Nanobody variants against a MoaD/ThiS family protein

The target was a MoaD/ThiS family protein from the TACK group of archaea, and the binder was a nanobody, a single antibody domain that binds mainly through three loops (CDR1 to CDR3). Everything said here about binding comes from computed structure predictions, not from laboratory measurements. Residues are numbered sequentially along each chain, not by an antibody scheme.

Target sequence: MVKIIALGFLTKYVGGSVIEVKLDSPKRVRDILDIPPEAQNRVIILVNNSPGTFDSIVDDDDTITIMPVIGGG

Starting design: QVQLQESGGGLVQAGGSLRLSCKASGIILRDYVETWYRQAPGKERELVALIDSAGYTDTVDSVKGRFTISRDNVQNTVYLEMNNLKPEDTAVYYCNAFDLDTYKMYWGQGTQVTVSS

A model of the two together, with the target as the first chain:
């Protein structure tokens, strides 16, 4: 299972704050997460607690963490 | 040279409170995303809370309502106030600062929190 941890507004795109997804094969983060393009530049992605991107490859036993970037203005 | 130094850990009874501190040198925490992580024996390191450069905060569901993250920009220090502590909160707690421009992360060495029943 790949574990997905989401904070803030991102929980609505993944269906909860912690979910697990079974993968049949390695996939890109973008192919696991259904985040609309307009929100993608406001997302910090970590893979196994290291910096990642929507193009990072993940497989079962990996953890994806997504955190919002909410700039002050 | 960047350094993050955690303090404030210790042994506390269940239901008690602790305040962890993470003082930074070599960076200005206001310009970073700070997070607290914890690692219990035999477990993977897990996210606990974050604060971004604008002061937005969030916590994971397991500690929501009990833990609060904050930052003092004058002291260049981030805090984790932990209330109503439970034995399952026992872990080494790590401070992290993340530079969104360079994707560089800085980690502290960790501070032990032990919650006895």
């Amino acid at each position: 299972m790949v574990k997905i941890i989401a904070l803030g507004f991102l929980t609505k795109y993944v269906g909860g704050s912690v979910i697990e997804v079974k993968l049949d094969s390695p996939k890109r983060v973008r192919d696991i997460l259904d985040i609309p393009p307009e929100a993608q530049n406001r997302v910090i992605i970590l893979v196994n607690n290291s910096p990642g991107t929507f193009d990072s490859i993940v497989d079962d036993d990996d953890t994806i963490t997504i955190m919002p970037v909410i700039g002050g203005g | 040279q960047v350094q993050l130094q955690e303090s404030g850990g210790g042994l506390v009874q269940a239901g008690g409170s602790l305040r962890l501190s993470c003082k930074a040198s070599g960076i200005i925490l206001r310009d970073y995303v700070e997070t607290w992580y914890r690692q219990a024996p035999g477990k993977e390191r897990e996210l606990v809370a974050l604060i971004d450069s604008a002061g937005y905060t969030d916590t994971v569901d397991s500690v929501k309502g009990r833990f609060t993250i904050s930052r003092d920009n004058v002291q260049n220090t981030v805090y984790l106030e932990m209330n109503n502590l439970k034995p399952e909160d026992t872990a080494v707690y790590y401070c992290n600062a993340f530079d969104l421009d360079t994707y560089k992360m800085y980690w502290g060495q960790g501070t032990q929190v032990t919650v006895s029943s």

In its modelled pose, the starting nanobody covered a largely greasy strand surface on the target (L7, I44, L46, M67, P68) and the loops beside it. V33 in CDR1 and F98 and L100 in CDR3 packed on target I44, while M105 and Y103 in CDR3 reached target P51. L47 and L50 sat over target L7 and M67. CDR2 followed the target's last strand and glycine-rich tail: D52 hydrogen-bonded to the backbone of I70, A54 packed on G71, Y56 packed on P68 and I70, and D58 hydrogen-bonded to the backbone of G8. Each variant below was compared with the parent, meaning the best design up to that point.

1. The first variant changed A to P at position 54, in CDR2. A54 made a small packing contact with target G71, and proline is a little larger and more rigid. The prediction put the variant level with the parent, which was kept. P54 packed on the same glycine, so the contact was essentially unchanged.

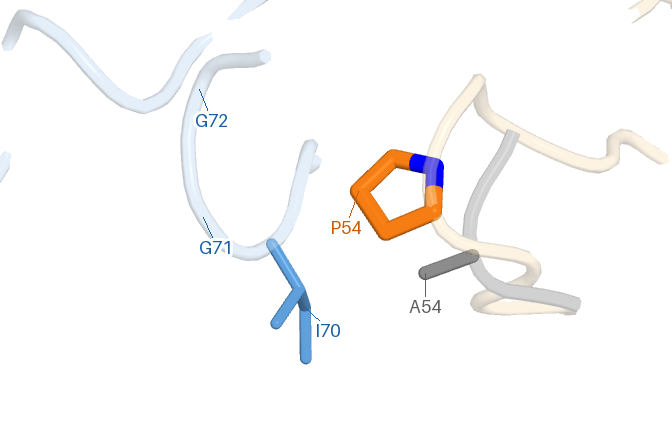
A54P in CDR2, with the old side chain in gray, the new one in orange and target residues I70, G71 and G72 in blue. These views use one predicted model apiece and draw its polar contacts as dashes; the description keeps to bonds found in a majority of the models.

2. Next came E to S at position 34, in CDR1. E34 had no steady contact with the target, and the substitution swapped a charged side chain for a small polar one. The modelled interaction was about as strong as before, and the parent stayed. S34 made no steady contact either, which fits a position that matters little to this interface.

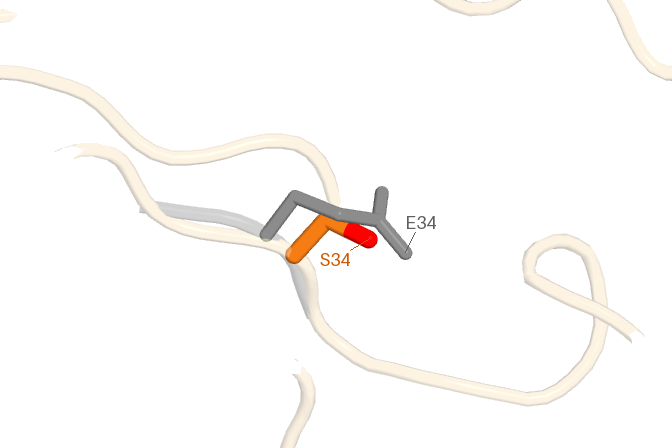
E34S in CDR1, where no target residue is close enough to be drawn.

3. This variant carried D to N at position 58, in CDR2. D58 hydrogen-bonded to the backbone of target G8; asparagine is nearly the same size but has no charge. It came out behind the parent in the prediction and was dropped. N58 could not be placed reliably, and losing the negative charge probably weakened the hold on G8.

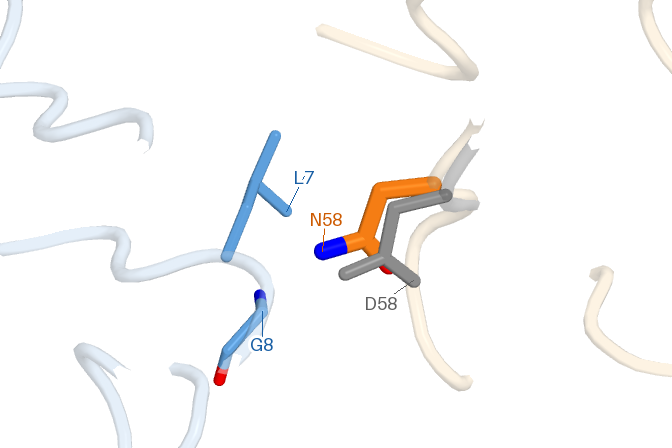
D58N in CDR2, beside target residues L7 and G8.

4. Here V became Y at position 33, in CDR1. V33 packed on target I44 as a small greasy side chain, whereas tyrosine adds an aromatic ring and a hydroxyl. The modelled interaction became far stronger, and Y33 was carried into the new parent. Y33 packed on I44 and M67 and hydrogen-bonded to the backbone of P68. Y103 also gained packing and a hydrogen bond at G52, and D58 now packed on L7, while L100 lost V69. The likely reason is that the larger ring covers more greasy surface while the hydroxyl satisfies a polar group at its edge.

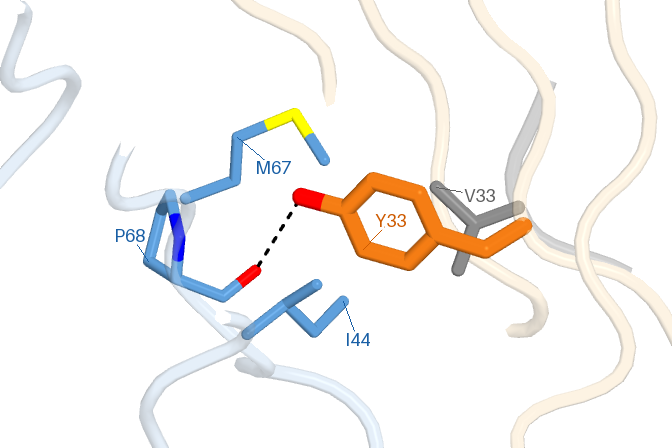
V33Y in CDR1, over target residues I44, M67 and P68.

5. The next substitution was Y to K at position 56, in CDR2. Y56 lay against target P68 and I70, and lysine replaces its ring with a flexible, positively charged chain. The variant fell far behind the parent in the prediction and was not kept. K56 had no dependable position, presumably because a charged chain is a poor substitute for an aromatic ring on a greasy patch.

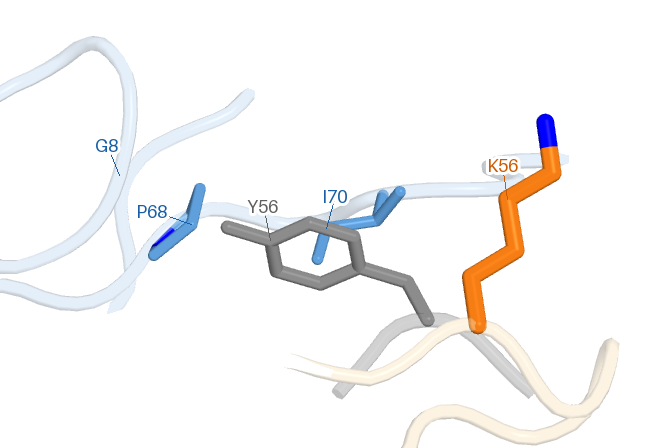
Y56K in CDR2, near target residues G8, P68 and I70.

6. T was then changed to A at position 35, at the end of CDR1. T35 packed on target M67, and alanine is smaller and has no hydroxyl. The modelled interaction was much weaker, so the parent was retained. A35 made no reliable contact. The smaller side chain may leave M67 less well covered, but one lost contact does not fully explain so large a drop.

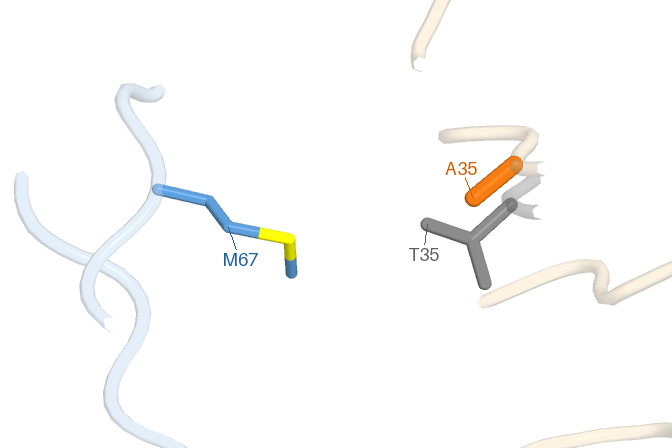
T35A in CDR1, facing target residue M67.

7. Position 33 was revisited with Y to F, which keeps the ring and removes only the hydroxyl. In the parent, Y33 packed on target I44 and M67 and hydrogen-bonded to the backbone of P68. The prediction ranked the variant below the parent, which stayed in place. F33 still packed on I44 and M67, but the hydrogen bond was gone, as were T35's contact with M67 and Y103's packing on G52. The missing hydroxyl is the probable cause.

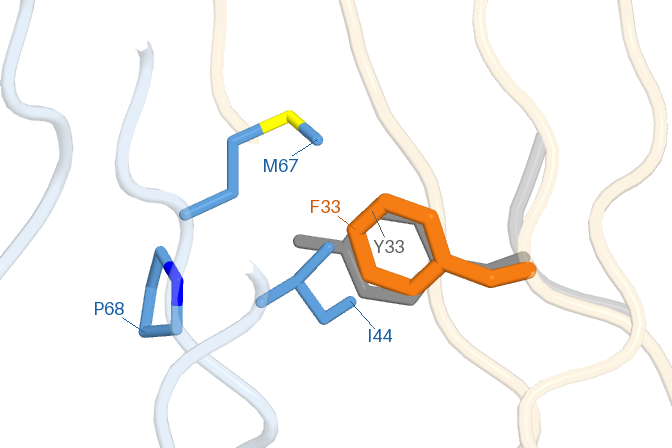
Y33F in CDR1, with target residues I44, M67 and P68.

8. Two substitutions came together: A to S at position 54 in CDR2, and Y to Q at position 103 in CDR3. A54 packed on target G71; Y103 packed on P51 and G52 and hydrogen-bonded to the backbone of G52. The pair came out ahead in the prediction, and both were carried forward. S54 kept its packing and added a hydrogen bond to the backbone of G71, while Q103 made only slight contact with P51 and G52. The new hydrogen bond may have helped, but the two effects cannot be separated.

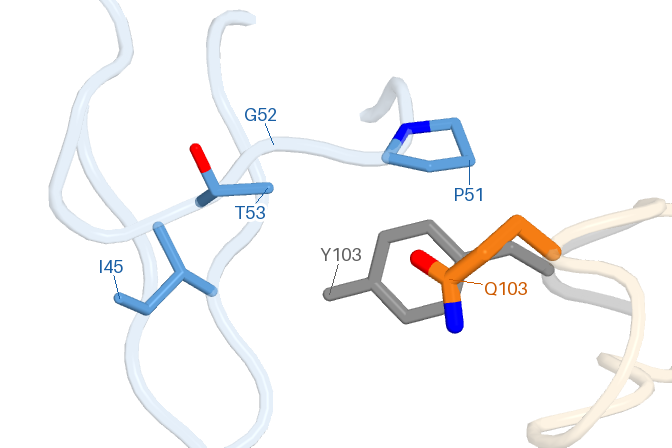
Y103Q in CDR3, near target residues I45, P51, G52 and T53.

9. Another pair followed: Y to I at position 33 and S to T at position 54. Y33 packed on target I44, M67 and P68 and hydrogen-bonded to the backbone of P68; S54 packed on G71 and hydrogen-bonded to its backbone. The modelled interaction weakened greatly, and neither substitution was kept. I33 only grazed I44, and T54 packed on G71 without the hydrogen bond. Contacts from T35 to M67, D52 to I70 and D58 to L7 also disappeared. Losing the ring and hydroxyl at 33 probably hurt, though the share due to T54 is unknown.

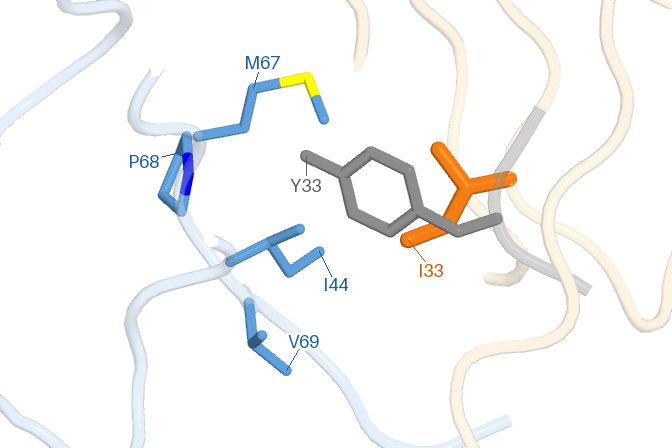
Y33I in CDR1, with target residues I44, M67, P68 and V69.

10. F was replaced by W at position 98, in CDR3. F98 packed on target I44 and P51, and tryptophan offers a larger aromatic surface. The variant ranked far below the parent, which was kept. W98 actually touched more of the target, adding L46 and M67, but M105 lost L46 and T35 lost M67. The bulkier ring may have crowded its neighbors; the contact list alone does not account for the result.

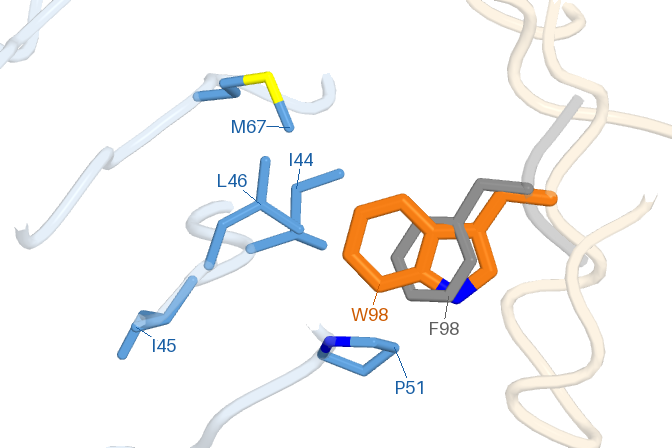
F98W in CDR3, among target residues I44, I45, L46, P51 and M67.

11. This variant took S to M at position 53, in CDR2. S53 had no steady contact with the target, and methionine is longer and greasy. The prediction placed it ahead, and M53 joined the parent. M53 packed on target G72, so a longer nonpolar side chain seems able to use a surface that serine left uncovered.

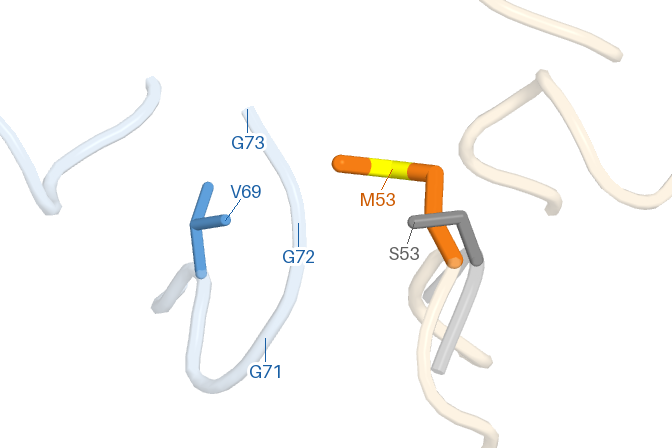
S53M in CDR2, beside target residues V69, G71, G72 and G73.

12. The same position then went from M to N, a shorter, polar side chain. M53 packed on target G72. In the prediction the variant trailed the parent and was set aside. N53 brushed V69, G71, G72 and G73 without settling on any of them; L100 regained V69, but Q103 lost P51. The loss of greasy bulk is a plausible reason.

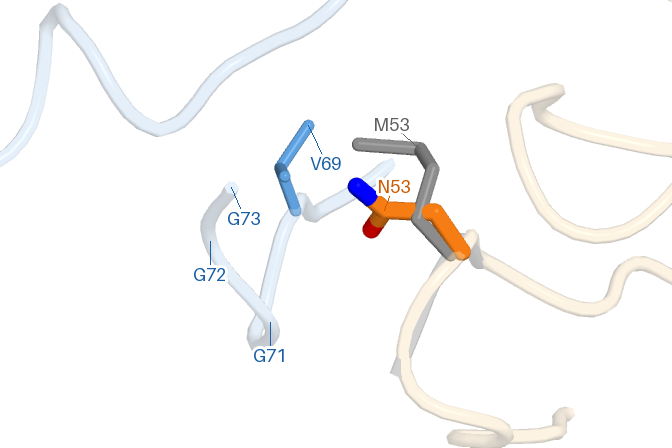
M53N in CDR2, near target residues V69, G71, G72 and G73.

13. Y to S at position 33 removed the ring but left a small hydroxyl-bearing side chain. Y33 packed on target I44, M67, P68 and V69 and hydrogen-bonded to the backbone of P68. The modelled interaction became far weaker, and the parent stood. S33 had no trustworthy placement, which suggests that a hydroxyl without the ring's bulk is not enough here.

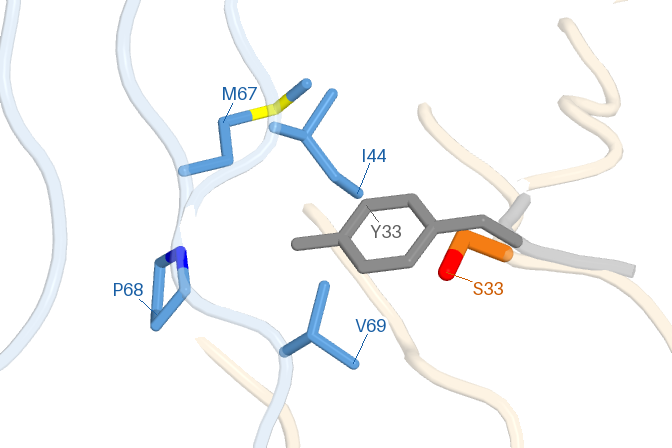
Y33S in CDR1, facing target residues I44, M67, P68 and V69.

14. L became I at position 50, in CDR2, a change of shape between two greasy side chains of equal size. L50 packed on target L7 and M67. The outcome was a near tie, and the parent was left unchanged. I50 packed on L7 and P68 instead, consistent with a site that accepts either side chain. T35 also lost M67 and Q103 lost P51, and the contacts do not show why this cost nothing.

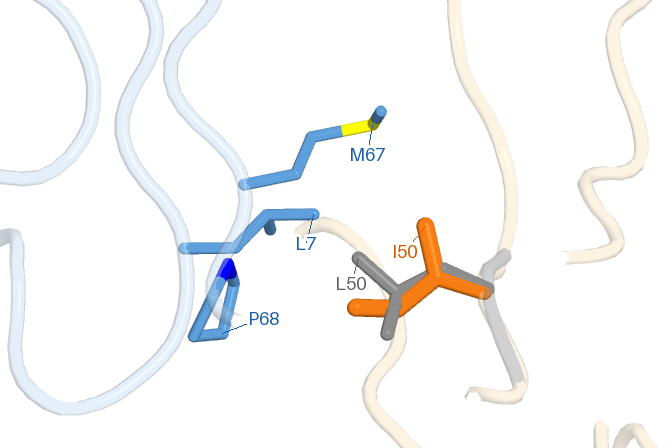
L50I in CDR2, over target residues L7, M67 and P68.

15. Position 53 was tried again, from M to T, which is shorter and partly polar. M53 packed on target G72. The variant came out behind in the prediction and was not adopted. T53 made only fleeting contact with G71 and G72, and Q103 lost P51. Threonine is probably too small to replace methionine's cover.

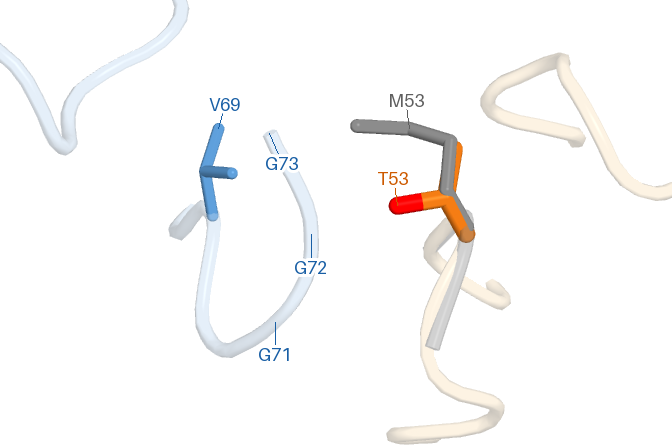
M53T in CDR2, beside target residues V69, G71, G72 and G73.

16. M to G at position 105, in CDR3, removed a whole side chain. M105 packed on target L46 and P51. The modelled interaction weakened severely, and the parent was kept. G105 had no reliable contact, most likely because glycine has no side chain to cover that greasy patch.

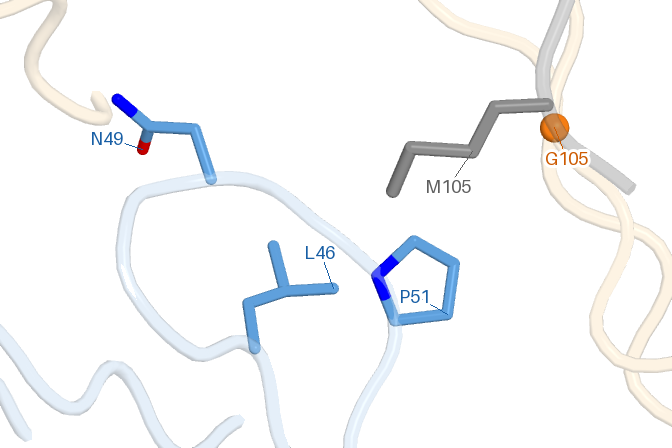
M105G in CDR3, near target residues L46, N49 and P51.

17. Y to F at position 33 was repeated in the newer parent, where Y33 packed on target I44, M67, P68 and V69 and hydrogen-bonded to the backbone of P68. Once more the variant was predicted to be weaker, and Y33 remained. F33 held I44, M67 and V69 but lost both contacts with P68; T35 lost M67, while L100 gained V69. The hydroxyl again appears to matter.

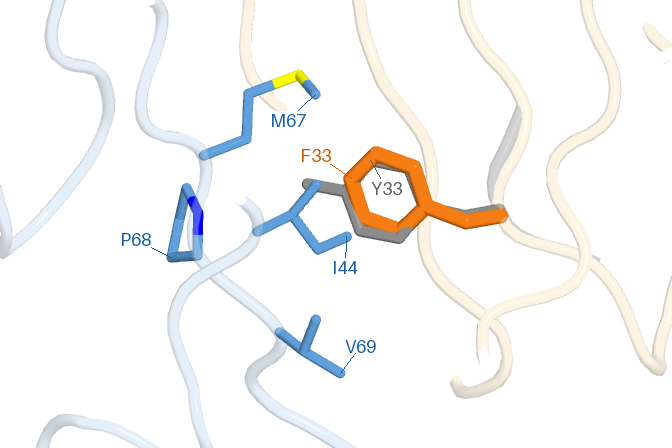
Y33F in the newer parent, with target residues I44, M67, P68 and V69.

18. D was changed to E at position 58, in CDR2, which keeps the negative charge on a longer side chain. D58 packed on target L7 and hydrogen-bonded to the backbone of G8. The prediction separated the two designs by almost nothing, and the parent was retained. E58 packed on L7 and G8, though the hydrogen bond was no longer seen. Keeping the charge may have offset that loss.

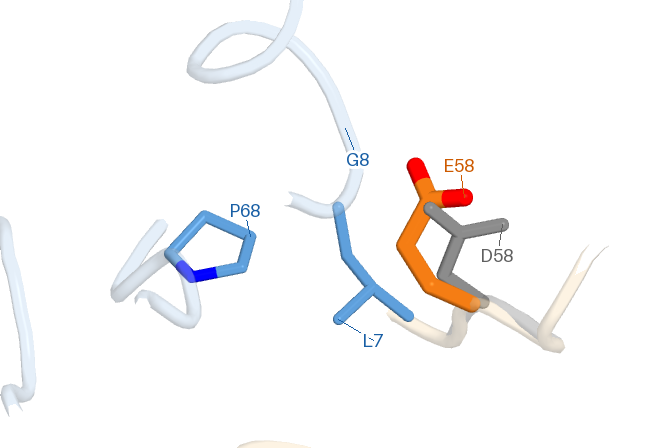
D58E in CDR2, beside target residues L7, G8 and P68.

The overall best was therefore the parent from variant 11, carrying Y33, M53, S54 and Q103. Its modelled interaction was far stronger than that of the starting design, and its interface was predicted with confidence.

Final design: QVQLQESGGGLVQAGGSLRLSCKASGIILRDYYETWYRQAPGKERELVALIDMSGYTDTVDSVKGRFTISRDNVQNTVYLEMNNLKPEDTAVYYCNAFDLDTQKMYWGQGTQVTVSS

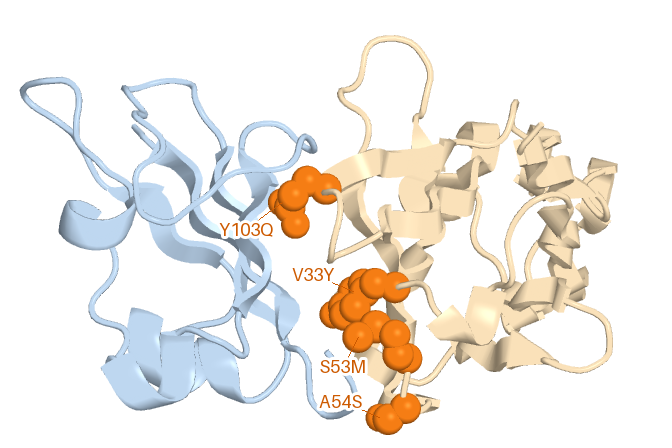
The whole final complex, with the target in pale blue, the binder in pale orange and the side chains that differ from the start as orange spheres.

What the predictions favor against this target is a greasy, well-fitted center with a few polar contacts to backbone at its edge. Position 33 carried the most evidence: tyrosine was preferred, phenylalanine kept the packing but lost ground, and valine and serine were far weaker, as was isoleucine when paired with S54T. Around it, the models favored phenylalanine over tryptophan at 98, methionine over glycine at 105, tyrosine over lysine at 56 and threonine over alanine at 35. Leucine and isoleucine served equally at 50.

Along the glycine-rich tail, position 53 favored a long greasy side chain, with methionine ahead of serine, asparagine and threonine. Position 58 favored a negative charge, since aspartate and glutamate tied while asparagine fell behind. At 54, alanine and proline were equivalent; serine arrived together with Q103, so the merit of each remains uncertain. D52, which hydrogen-bonds to the backbone of the tail, was never varied.

The things to avoid are lysine on the patch formed by P68 and I70, small side chains where I44, L46 or M67 need cover, and extra bulk at 98, where more contacts did not mean a better prediction.